The target is the large ribosomal subunit protein uL23 from Candidatus Roizmanbacteria, or possibly one domain of it: MKINETIIAPVLTEKATNLVKKQVFMFLVNPKASKSQIREVLENLYSVKVSSVRTMTKKGKEVKRGKRMTTKKLSDQKIAFVKLKEGKLDMFPQT

The starting binder is an antibody Fv: VH: QVQLVESGAEVKKPGSSVKVSCKASGGDLDNYSISWVRQAPGRGLEWMGRFFPILDEINYAQNFPGRVTITADKSTSTVYMELRSLTSDDTAVYYCARGFGYFPFDVWGQGTMVTVSS VL: AIRMTQSPSTLSASVGDRVTITCRASQTIYKVLAWYQQKPGKAPKLLIYDASNLESGVPSRFSGSGSGTEFTLTISSLQPDDFATYYCQQYNFYPPWTFGQGTRLEIK

Structure prediction before any mutation:
């Protein structure tokens, strides 16, 4: 319908960078994205082959908004842990 | 339906600064980045920098060293770009634009004309 | 930074023509390329993302192809509404994101 909304960004924290040593790459992904959608997008865009995708979801925080202090839940965050079978993701720094 | 509304046109003297605002309405920006892109009259598009709210990250283009500051007010869904030490070469239309994560810009502001003249 | 070079800089064509605009990247950007259309006094409009995917609401006469360092935008049968300036843009994961210098498509 719109722009591809599966992959949001690579996660490049120090902890995430350490996983690159094990050929595991962390991505922030759309909470509605499936493991198969994540694999398909990465393989098509970067010409890699993915051996596995694991995901975890962090629940969004609740915050108060406006004069009425109505509770608003922030969006959930979904992290994908992508292990490559073939190819490389050069955008991730090496240690 | 998301809209990005920018502040009005400005006329500035060389050596001064300008601060342009970009207010997002009609949608959630949590997974979107906001970039600033400028275009001098009759010229191409030049990326200046971006703010990415979910990562709380700001990145700047290298061709504006020390002259650009991007800030945000998350409570009002407004992003600001300040350009300092203006010269006539900074006369341009300044656009804000959003993209899902790192992906391309699907919604653009209307543009803010900044004219720098003595 | 990744340089994006478009050709031609200006293209003259008639309604009904098939036109092709080329974008070259200074290093591989895989398929991480977008095309924009811009008319005078207006903000750019996204046409194509991920090299070949058509943005919603864009006419099917527009198509994109390519990967690596060479990409094309094709308009299969030029319409009056298509006379504009076209920009390519790479958005590989690391900034800076860069635009091509533009291609102005003029009526012959």
């Amino acid at each position: 319908m719109k722009i591809n909304e599966t992959i949001i960004a690579p996660v490049l924290t120090e902890k995430a960078t350490n996983l690159v040593k094990k050929q595991v790459f962390m991505f922030l992904v759309n909470p509605k994205a499936s493991k198969s959608q994540i694999r398909e997008v990465l393989e098509n865009l970067y010409s890699v082959k993915v051996s596995s995708v694991r995901t975890m979801t962090k629940k969004g925080k609740e915050v108060k908004r406006g004069k009425r202090m109505t509770t608003k839940k922030l969006s959930d965050q979904k992290i994908a842990f992508v292990k490559l079978k073939e190819g490389k993701l050069d955008m991730f720094p090496q240690t | 339906q998301v809209q990005l509304v920018e502040s009005g046109a400005e006329v500035k003297k060389p050596g001064s600064s300008v601060k342009v605002s970009c207010k997002a309405s009609g949608g959630d920006l949590d997974n979107y980045s906001i970039s600033w892109v400028r275009q001098a009259p009759g010229r191409g598009l030049e990326w200046m920098g971006r703010f990415f709210p979910i990562l709380d990250e700001i990145n700047y283009a290298q061709n504006f060293p020390g002259r650009v500051t991007i800030t945000a007010d998350k409570s009002t869904s407004t992003v600001y770009m300040e350009l300092r030490s203006l010269t006539s070469d900074d006369t341009a239309v300044y656009y804000c634009a959003r993209g899902f994560g790192y992906f391309p810009f699907d919604v653009w502001g209307q543009g803010t004309m900044v004219t720098v003249s003595s | 930074a990744i340089r994006m070079t478009q050709s031609p800089s200006t293209l003259s064509a008639s309604v009904g023509d098939r036109v092709t605009i080329t974008c070259r990247a200074s290093q591989t950007i895989y398929k991480v390329l977008a095309w924009y259309q811009q008319k005078p006094g207006k903000a750019p409009k996204l046409l194509i993302y991920d090299a070949s995917n058509l943005e919603s609401g864009v006419p099917s006469r527009f198509s994109g192809s390519g990967s690596g360092t060479e990409f094309t935008l094709t308009i299969s049968s030029l319409q009056p509404d298509d006379f504009a300036t076209y920009y390519c843009q790479q958005y590989n994961f690391y900034p800076p994101w860069t635009f091509g210098q533009g291609t102005r498509l003029e009526i012959k």

Binder residues carry H: for the heavy chain or L: for the light chain, numbered sequentially along each, and unprefixed residues belong to the target. All structures and binding changes here are computed, and none has been confirmed by measurement.

The heavy chain meets the target's N4–P10 stretch and the nearby L28, N30, S75 and Q77. The light chain covers helix residues L45 and Y46 and a nonpolar patch formed by P10, L12, F27 and M91. Each trial modifies the incumbent, the best design so far.

## Trial 1

Problem. H:F100, in CDR-H3, rests against E5, I8 and N30. How does H:F100W fare against the incumbent?

Solution. It is predicted to fare about equally and is not kept. Tryptophan retains those contacts and hydrogen-bonds to the backbone of E5 and I7. Either aromatic ring seems adequate, and the added bonds bring no clear gain.

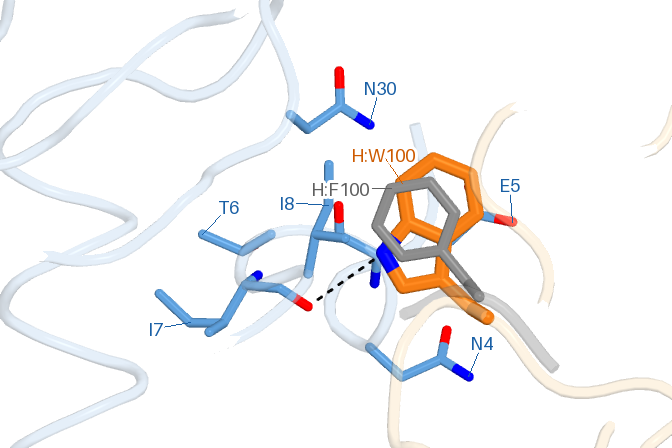
H:F100W beside E5, I7, I8 and N30, with the old side chain gray, the new one orange and target residues blue. These views use one predicted model apiece and draw its polar contacts as dashes; some don't hold up in repeat predictions, and the text doesn't count them.

## Trial 2

Problem. Framework residue L:Y49 contacts I3 and N4, L:E55 grazes K2, and L:S56 has no lasting contact. L:F93, in CDR-L3, nestles among I7, P10, F27, Y46 and M91. Do L:Y49N, L:E55M, L:S56F and L:F93Y together compromise recognition?

Solution. Yes, predicted recognition suffers, and the incumbent stays. L:Y93 retains only M91, L:N49 and L:M55 merely brush N4, and L:F56 stays clear of the target. A hydroxyl may suit the greasy pocket poorly, though the substitutions cannot be judged separately.

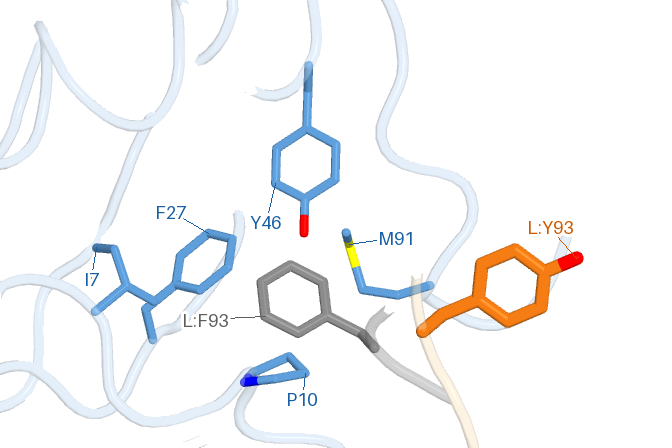
L:F93Y with I7, P10, F27, Y46 and M91.

## Trial 3

Problem. H:I54, in CDR-H2, lies against L28 and Q77. Would H:I54V strengthen the grip?

Solution. No, modelled binding stays roughly where it was, so isoleucine remains. Valine, one carbon shorter, keeps L28 and gives up Q77, suggesting that the latter contact contributes little.

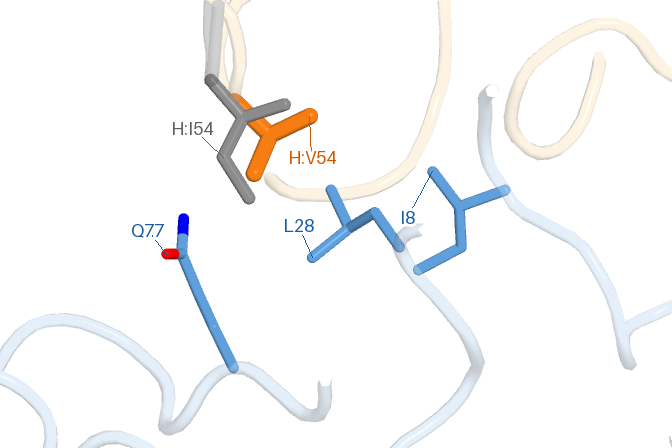
H:I54V with I8, L28 and Q77.

## Trial 4

Problem. L:Y30 leans on Y46, which L:N92 just reaches. L:K31 touches L45 and shares a backbone hydrogen bond with it. L:Y94 contacts L12 and M91 and bonds to the M91 backbone. What is the expected effect of L:Y30I, L:K31R, L:N92S and L:Y94F together?

Solution. They are expected to diminish binding greatly and are discarded. The variant cannot be placed reliably on the target, so there are no new contacts to interpret and no single substitution to blame.

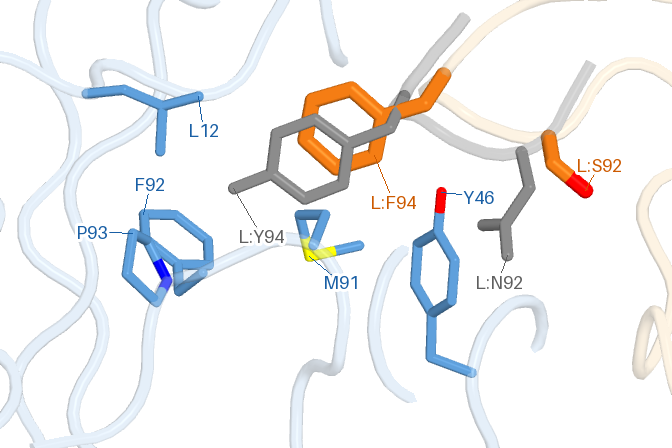
L:Y94F and L:N92S with L12, Y46, M91, F92 and P93.

## Trial 5

Problem. H:F103 sits against I7 and L45, and L:K31 meets L45 through both packing and a backbone bond. Does the variant with H:F103Y and L:K31I gain or lose affinity?

Solution. It loses predicted affinity and is dropped. H:Y103 leaves its nonpolar partners for N4, while L:I31 touches N44 and L45 without the backbone bond. Either the added hydroxyl or the lost bond could be responsible.

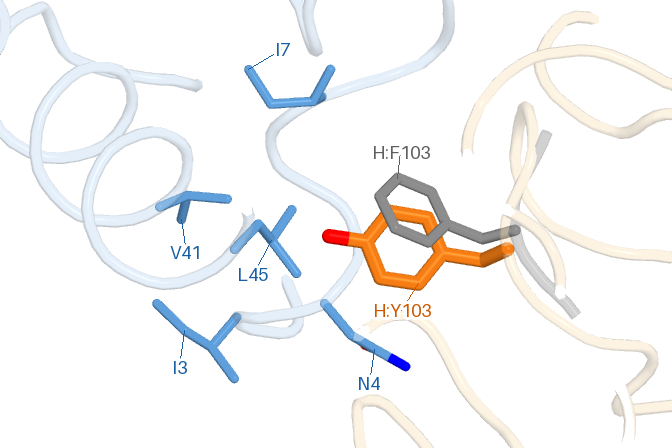
H:F103Y with N4, I7 and L45.

## Trial 6

Problem. L:Y30, in CDR-L1, rests its ring against Y46. Would L:Y30V disrupt binding?

Solution. Yes, modelled binding is weaker, and tyrosine stays. Valine touches L45 and S47 as well as Y46, so having more neighbors is no guarantee of improvement. A small branched side chain probably cannot replace tyrosine's broad ring and reach.

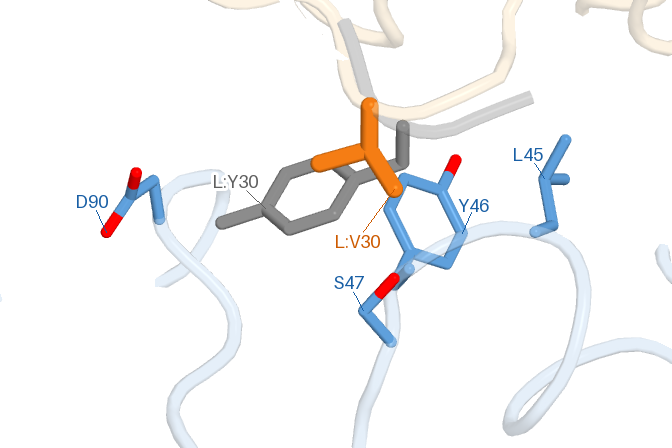
L:Y30V with L45, Y46, S47 and D90.

## Trial 7

Problem. L:F93 fills the pocket lined by I7, P10, F27, Y46 and M91. How does L:F93M compare with the incumbent?

Solution. The two are computed to be about equal, and the incumbent stands. Methionine reaches the same residues, while nearby H:Y102 trades A9 for I7 and H:F103 loses I7. The pocket appears to need nonpolar bulk, which need not be aromatic.

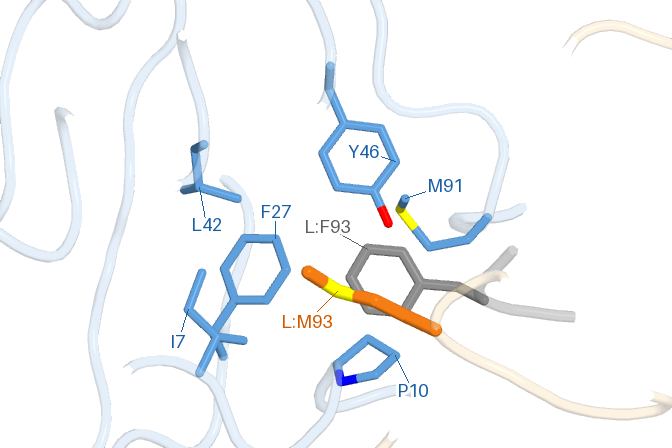
L:F93M with I7, P10, F27, Y46 and M91.

## Trial 8

Problem. H:G101 lightly touches I8, and its neighbor H:Y102 forms a backbone hydrogen bond with that residue. Does H:G101L compromise recognition?

Solution. Yes, predicted recognition is severely compromised, and glycine is retained. No dependable binding arrangement emerges. Leucine may crowd the target strand, or the loop may need a backbone shape that glycine adopts more easily.

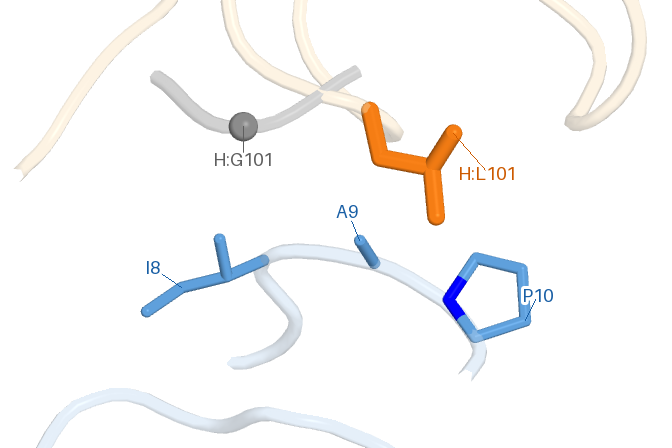
H:G101L laid onto the earlier design's pose, with I8, A9 and P10.

## Trial 9

Problem. L:Y94, in CDR-L3, touches L12 and M91 and hydrogen-bonds to the M91 backbone. Would L:Y94R strengthen the grip?

Solution. No, predicted binding hardly moves, and the substitution is set aside. Arginine loses L12, stays against M91 and bonds to the backbone of D90 and M91. Its polar contacts may compensate for the lost packing.

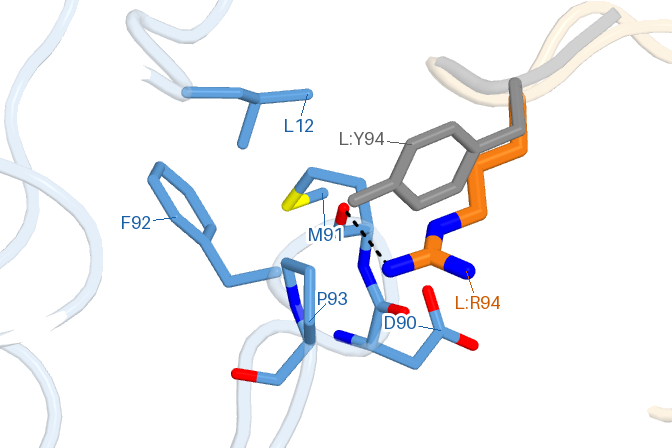
L:Y94R with L12, D90, M91, F92 and P93.

## Trial 10

Problem. H:F100 covers E5, I8 and N30, L:Y30 and L:V32 both meet Y46, and L:D50 touches L45. What should be expected of H:F100D, L:Y30I, L:V32T and L:D50Y together?

Solution. Binding is expected to fall sharply, and none is kept. The modelled complex is too uncertain to read. Aspartate near E5 could be repelled, and removing the L:Y30 ring was costly in trial 6, but neither cause is isolated here.

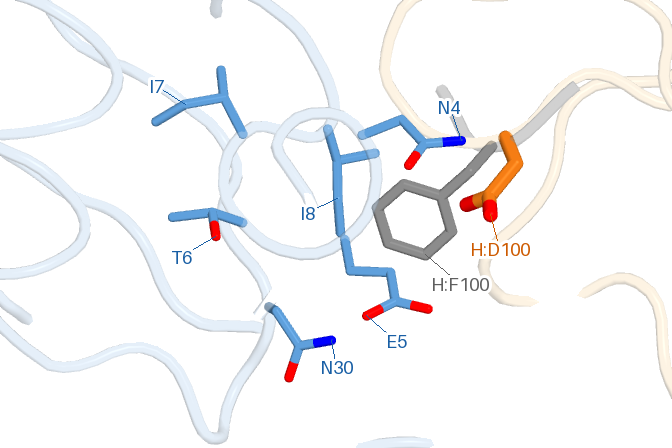
H:F100D with E5, I7, I8 and N30.

## Trial 11

Problem. H:F52, in CDR-H2, presses against I8. Does H:F52L gain or lose affinity?

Solution. It gains predicted affinity and becomes the incumbent. Leucine still touches I8, while H:I54 now reaches S75 and H:L55 reaches L28. The smaller side chain plausibly lets the rest of the loop settle closer to the target.

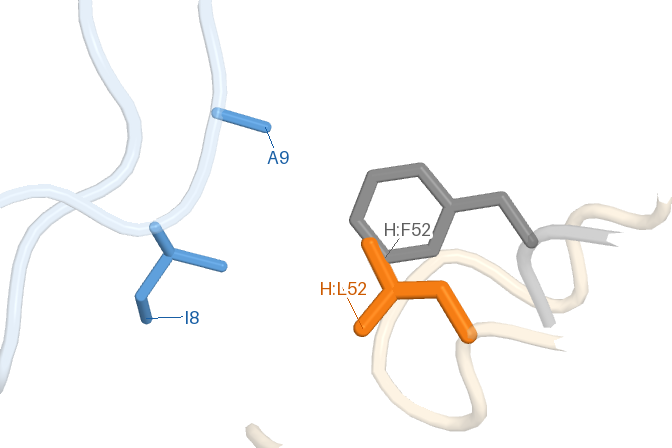
H:F52L with I8 and A9.

## Trial 12

Problem. L:Y94 still contacts L12 and M91 and bonds to the M91 backbone. Would L:Y94F alone disrupt binding?

Solution. No, modelled binding looks undisturbed, and the incumbent is unchanged. Phenylalanine lacks the hydrogen bond but adds P10, F92 and P93 to its neighbors. L:Y30 and L:N92 gain contact with M91, while L:Y30 loses a bond to D90. As with arginine, polar and nonpolar contacts seem to trade evenly.

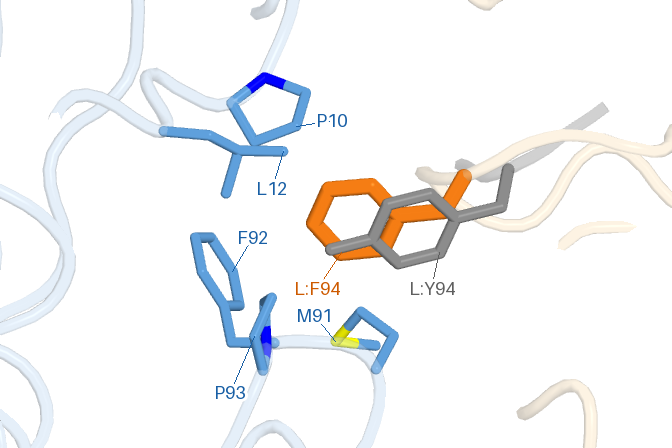
L:Y94F with P10, L12, M91, F92 and P93.

## Trial 13

Problem. H:N31, in CDR-H1, touches I8, and H:F100 meets E5, I7, I8 and N30. L:F93 occupies the pocket by F27, with L:Y94 against L12 and M91. How does the combination of H:N31Y, H:F100W, L:F93L and L:Y94F fare?

Solution. It is predicted to fare better, and all four substitutions enter the incumbent. H:Y31 spans I8, P31 and S75 and bonds to the D76 backbone, while H:W100 bonds to the backbone of E5 and I7. L:L93 exchanges I7 for F92, and L:F94 covers P10, L12, M91 and F92. H:F100W and L:Y94F each made little difference alone, so tyrosine's longer reach at H:31 is an appealing explanation. However, L:F93L or the combination could equally account for the gain.

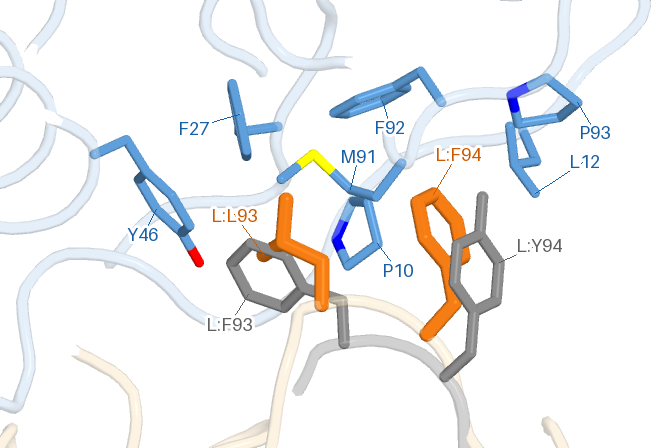
L:F93L and L:Y94F with P10, L12, F27, Y46, M91 and F92.

## Trial 14

Problem. H:W100 lies over E5, I8 and N30 and bonds to the backbone of E5 and I7. L:K31 shares a backbone bond with L45. Do H:W100N and L:K31T compromise recognition?

Solution. Yes, computed recognition is far poorer, and both are rejected. H:N100 makes no persistent contact, and the H:Y102 backbone bond to I8 disappears. L:T31 still bonds to the L45 backbone, so losing the large ring is the likelier cause, although it is not tested alone.

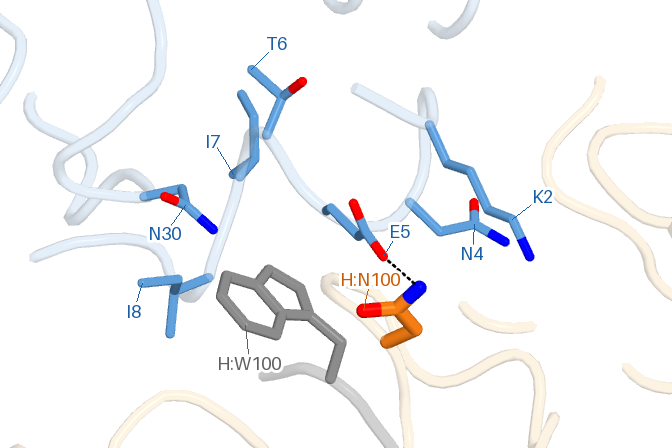
H:W100N with E5, I7, I8 and N30.

## Trial 15

Problem. H:D30 touches and hydrogen-bonds to S75, while H:W100 covers E5, I8 and N30. Would H:D30H with H:W100T strengthen the grip?

Solution. No, the pair weakens the predicted grip and is not carried forward. Histidine preserves the S75 interactions, though H:Y31 and H:I54 lose theirs. Threonine touches E5 and bonds to the N4 backbone but misses I8 and N30, and H:D106 comes close to the like-charged E5. Too small a side chain at H:100 is again a plausible cause.

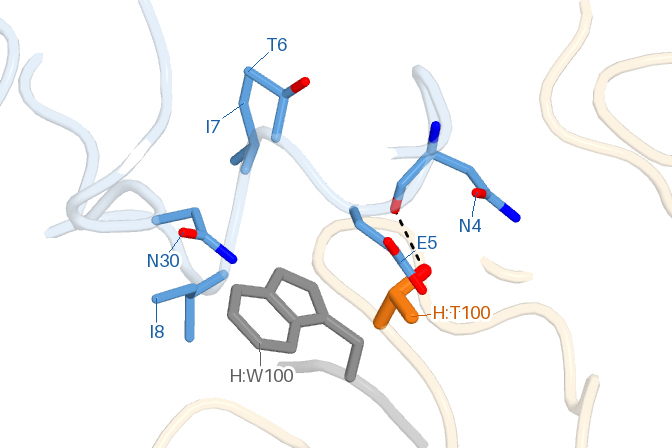
H:W100T with N4, E5, I8 and N30.

## Trial 16

Problem. H:W100 supplies both a broad ring and hydrogen bonds beside the acidic E5. What is the expected effect of H:W100K?

Solution. It is expected to diminish binding, so tryptophan stays. Lysine touches only I8 and forms no salt bridge with E5. H:L52 loses I8, and new bonds from H:D28 and H:D30 to S75 do not make up the deficit. This single substitution supports the inference that a flat aromatic surface matters more here than a complementary charge.

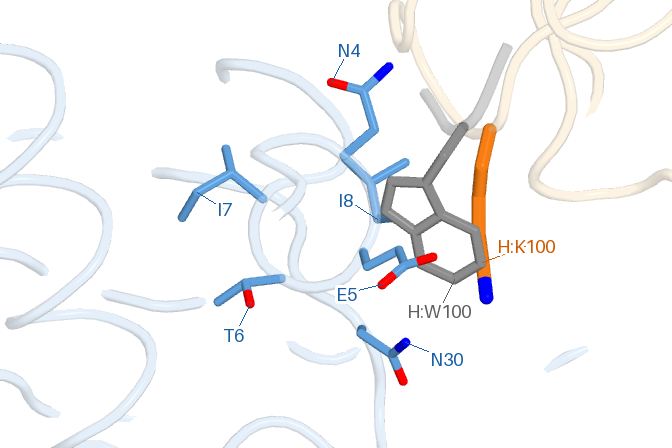
H:W100K with E5, I7, I8 and N30.

## Trial 17

Problem. H:I54 now contacts L28, S75 and Q77, and its backbone bonds to Q77. Does H:I54V gain or lose affinity in this setting?

Solution. Neither; predicted affinity is essentially unchanged, and isoleucine remains. Valine keeps the backbone bond but loses the packing. As in trial 3, the extra carbon seems dispensable.

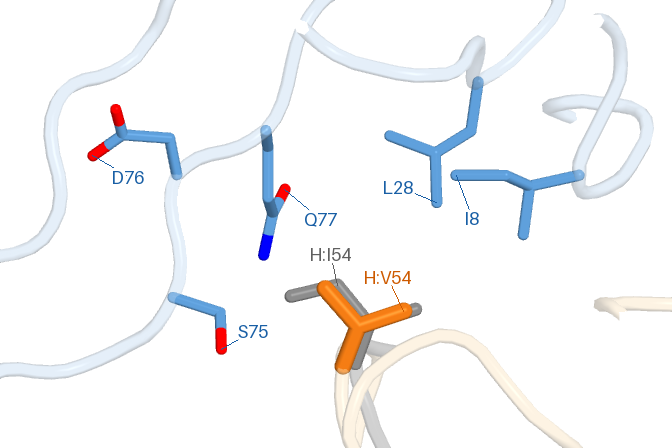
H:I54V with L28, S75 and Q77.

## Trial 18

Problem. H:Y102 touches I7 and I8 and pairs with the I8 backbone, whereas H:P104 has no stable target contact. Would H:Y102V with H:P104Y disrupt binding?

Solution. No, the pair enhances predicted binding and becomes the incumbent. H:V102 preserves the backbone bond and lies against A9 and P10, while H:Y104 hydrogen-bonds to N4. H:F103 exchanges N4 for I8, H:L52 loses I8, and L:Y30 gains bonds to the backbone of K88 and D90. Valine's preference for strand geometry and tyrosine's reach may both help, but their contributions cannot be separated.

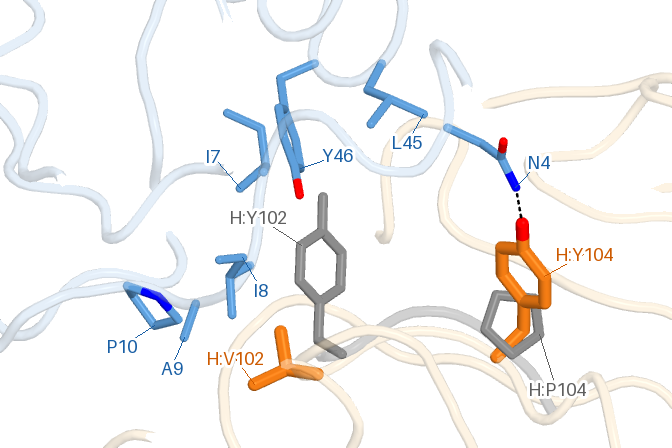
H:Y102V and H:P104Y with N4, I7, I8, A9 and P10.

## What the target favors

The best design is that of trial 18: VH: QVQLVESGAEVKKPGSSVKVSCKASGGDLDYYSISWVRQAPGRGLEWMGRFLPILDEINYAQNFPGRVTITADKSTSTVYMELRSLTSDDTAVYYCARGWGVFYFDVWGQGTMVTVSS VL: AIRMTQSPSTLSASVGDRVTITCRASQTIYKVLAWYQQKPGKAPKLLIYDASNLESGVPSRFSGSGSGTEFTLTISSLQPDDFATYYCQQYNLFPPWTFGQGTRLEIK

It carries H:N31Y, H:F52L, H:F100W, H:Y102V, H:P104Y, L:F93L and L:Y94F. It is predicted to bind far better than the starting design, with a confidently modelled interface.

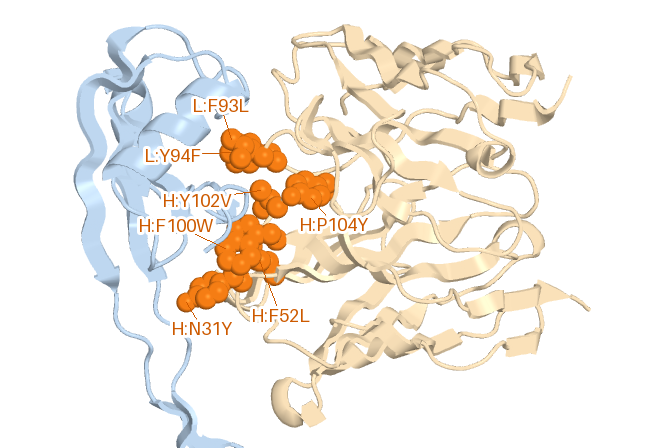
The whole final complex, with the target pale blue, the binder pale orange and side chains that differ from the start as orange spheres.

The predictions favor a CDR-H3 fitted closely around I8, with an aromatic ring at H:100, glycine at H:101 and a backbone bond from H:102. H:F103 supplies nonpolar contact with I7 and I8. Leucine is preferred to phenylalanine at H:52, and H:54 accepts isoleucine or valine. Tyrosines at H:31 and H:104 reach D76 and N4 respectively, though each helps only as part of a tested combination.

On the light chain, the predictions favor tyrosine at L:30 against Y46, an intact backbone bond from L:31 to L45, and a nonpolar side chain at L:93 in the pocket by F27. L:94 is more permissive, accepting tyrosine, phenylalanine or arginine beside M91.

The clearest things to avoid are leucine at H:101, lysine at H:100 and valine at L:30. Small polar residues at H:100 and added hydroxyls at L:93 or H:103 also look unfavorable, although that evidence comes from variants with several substitutions.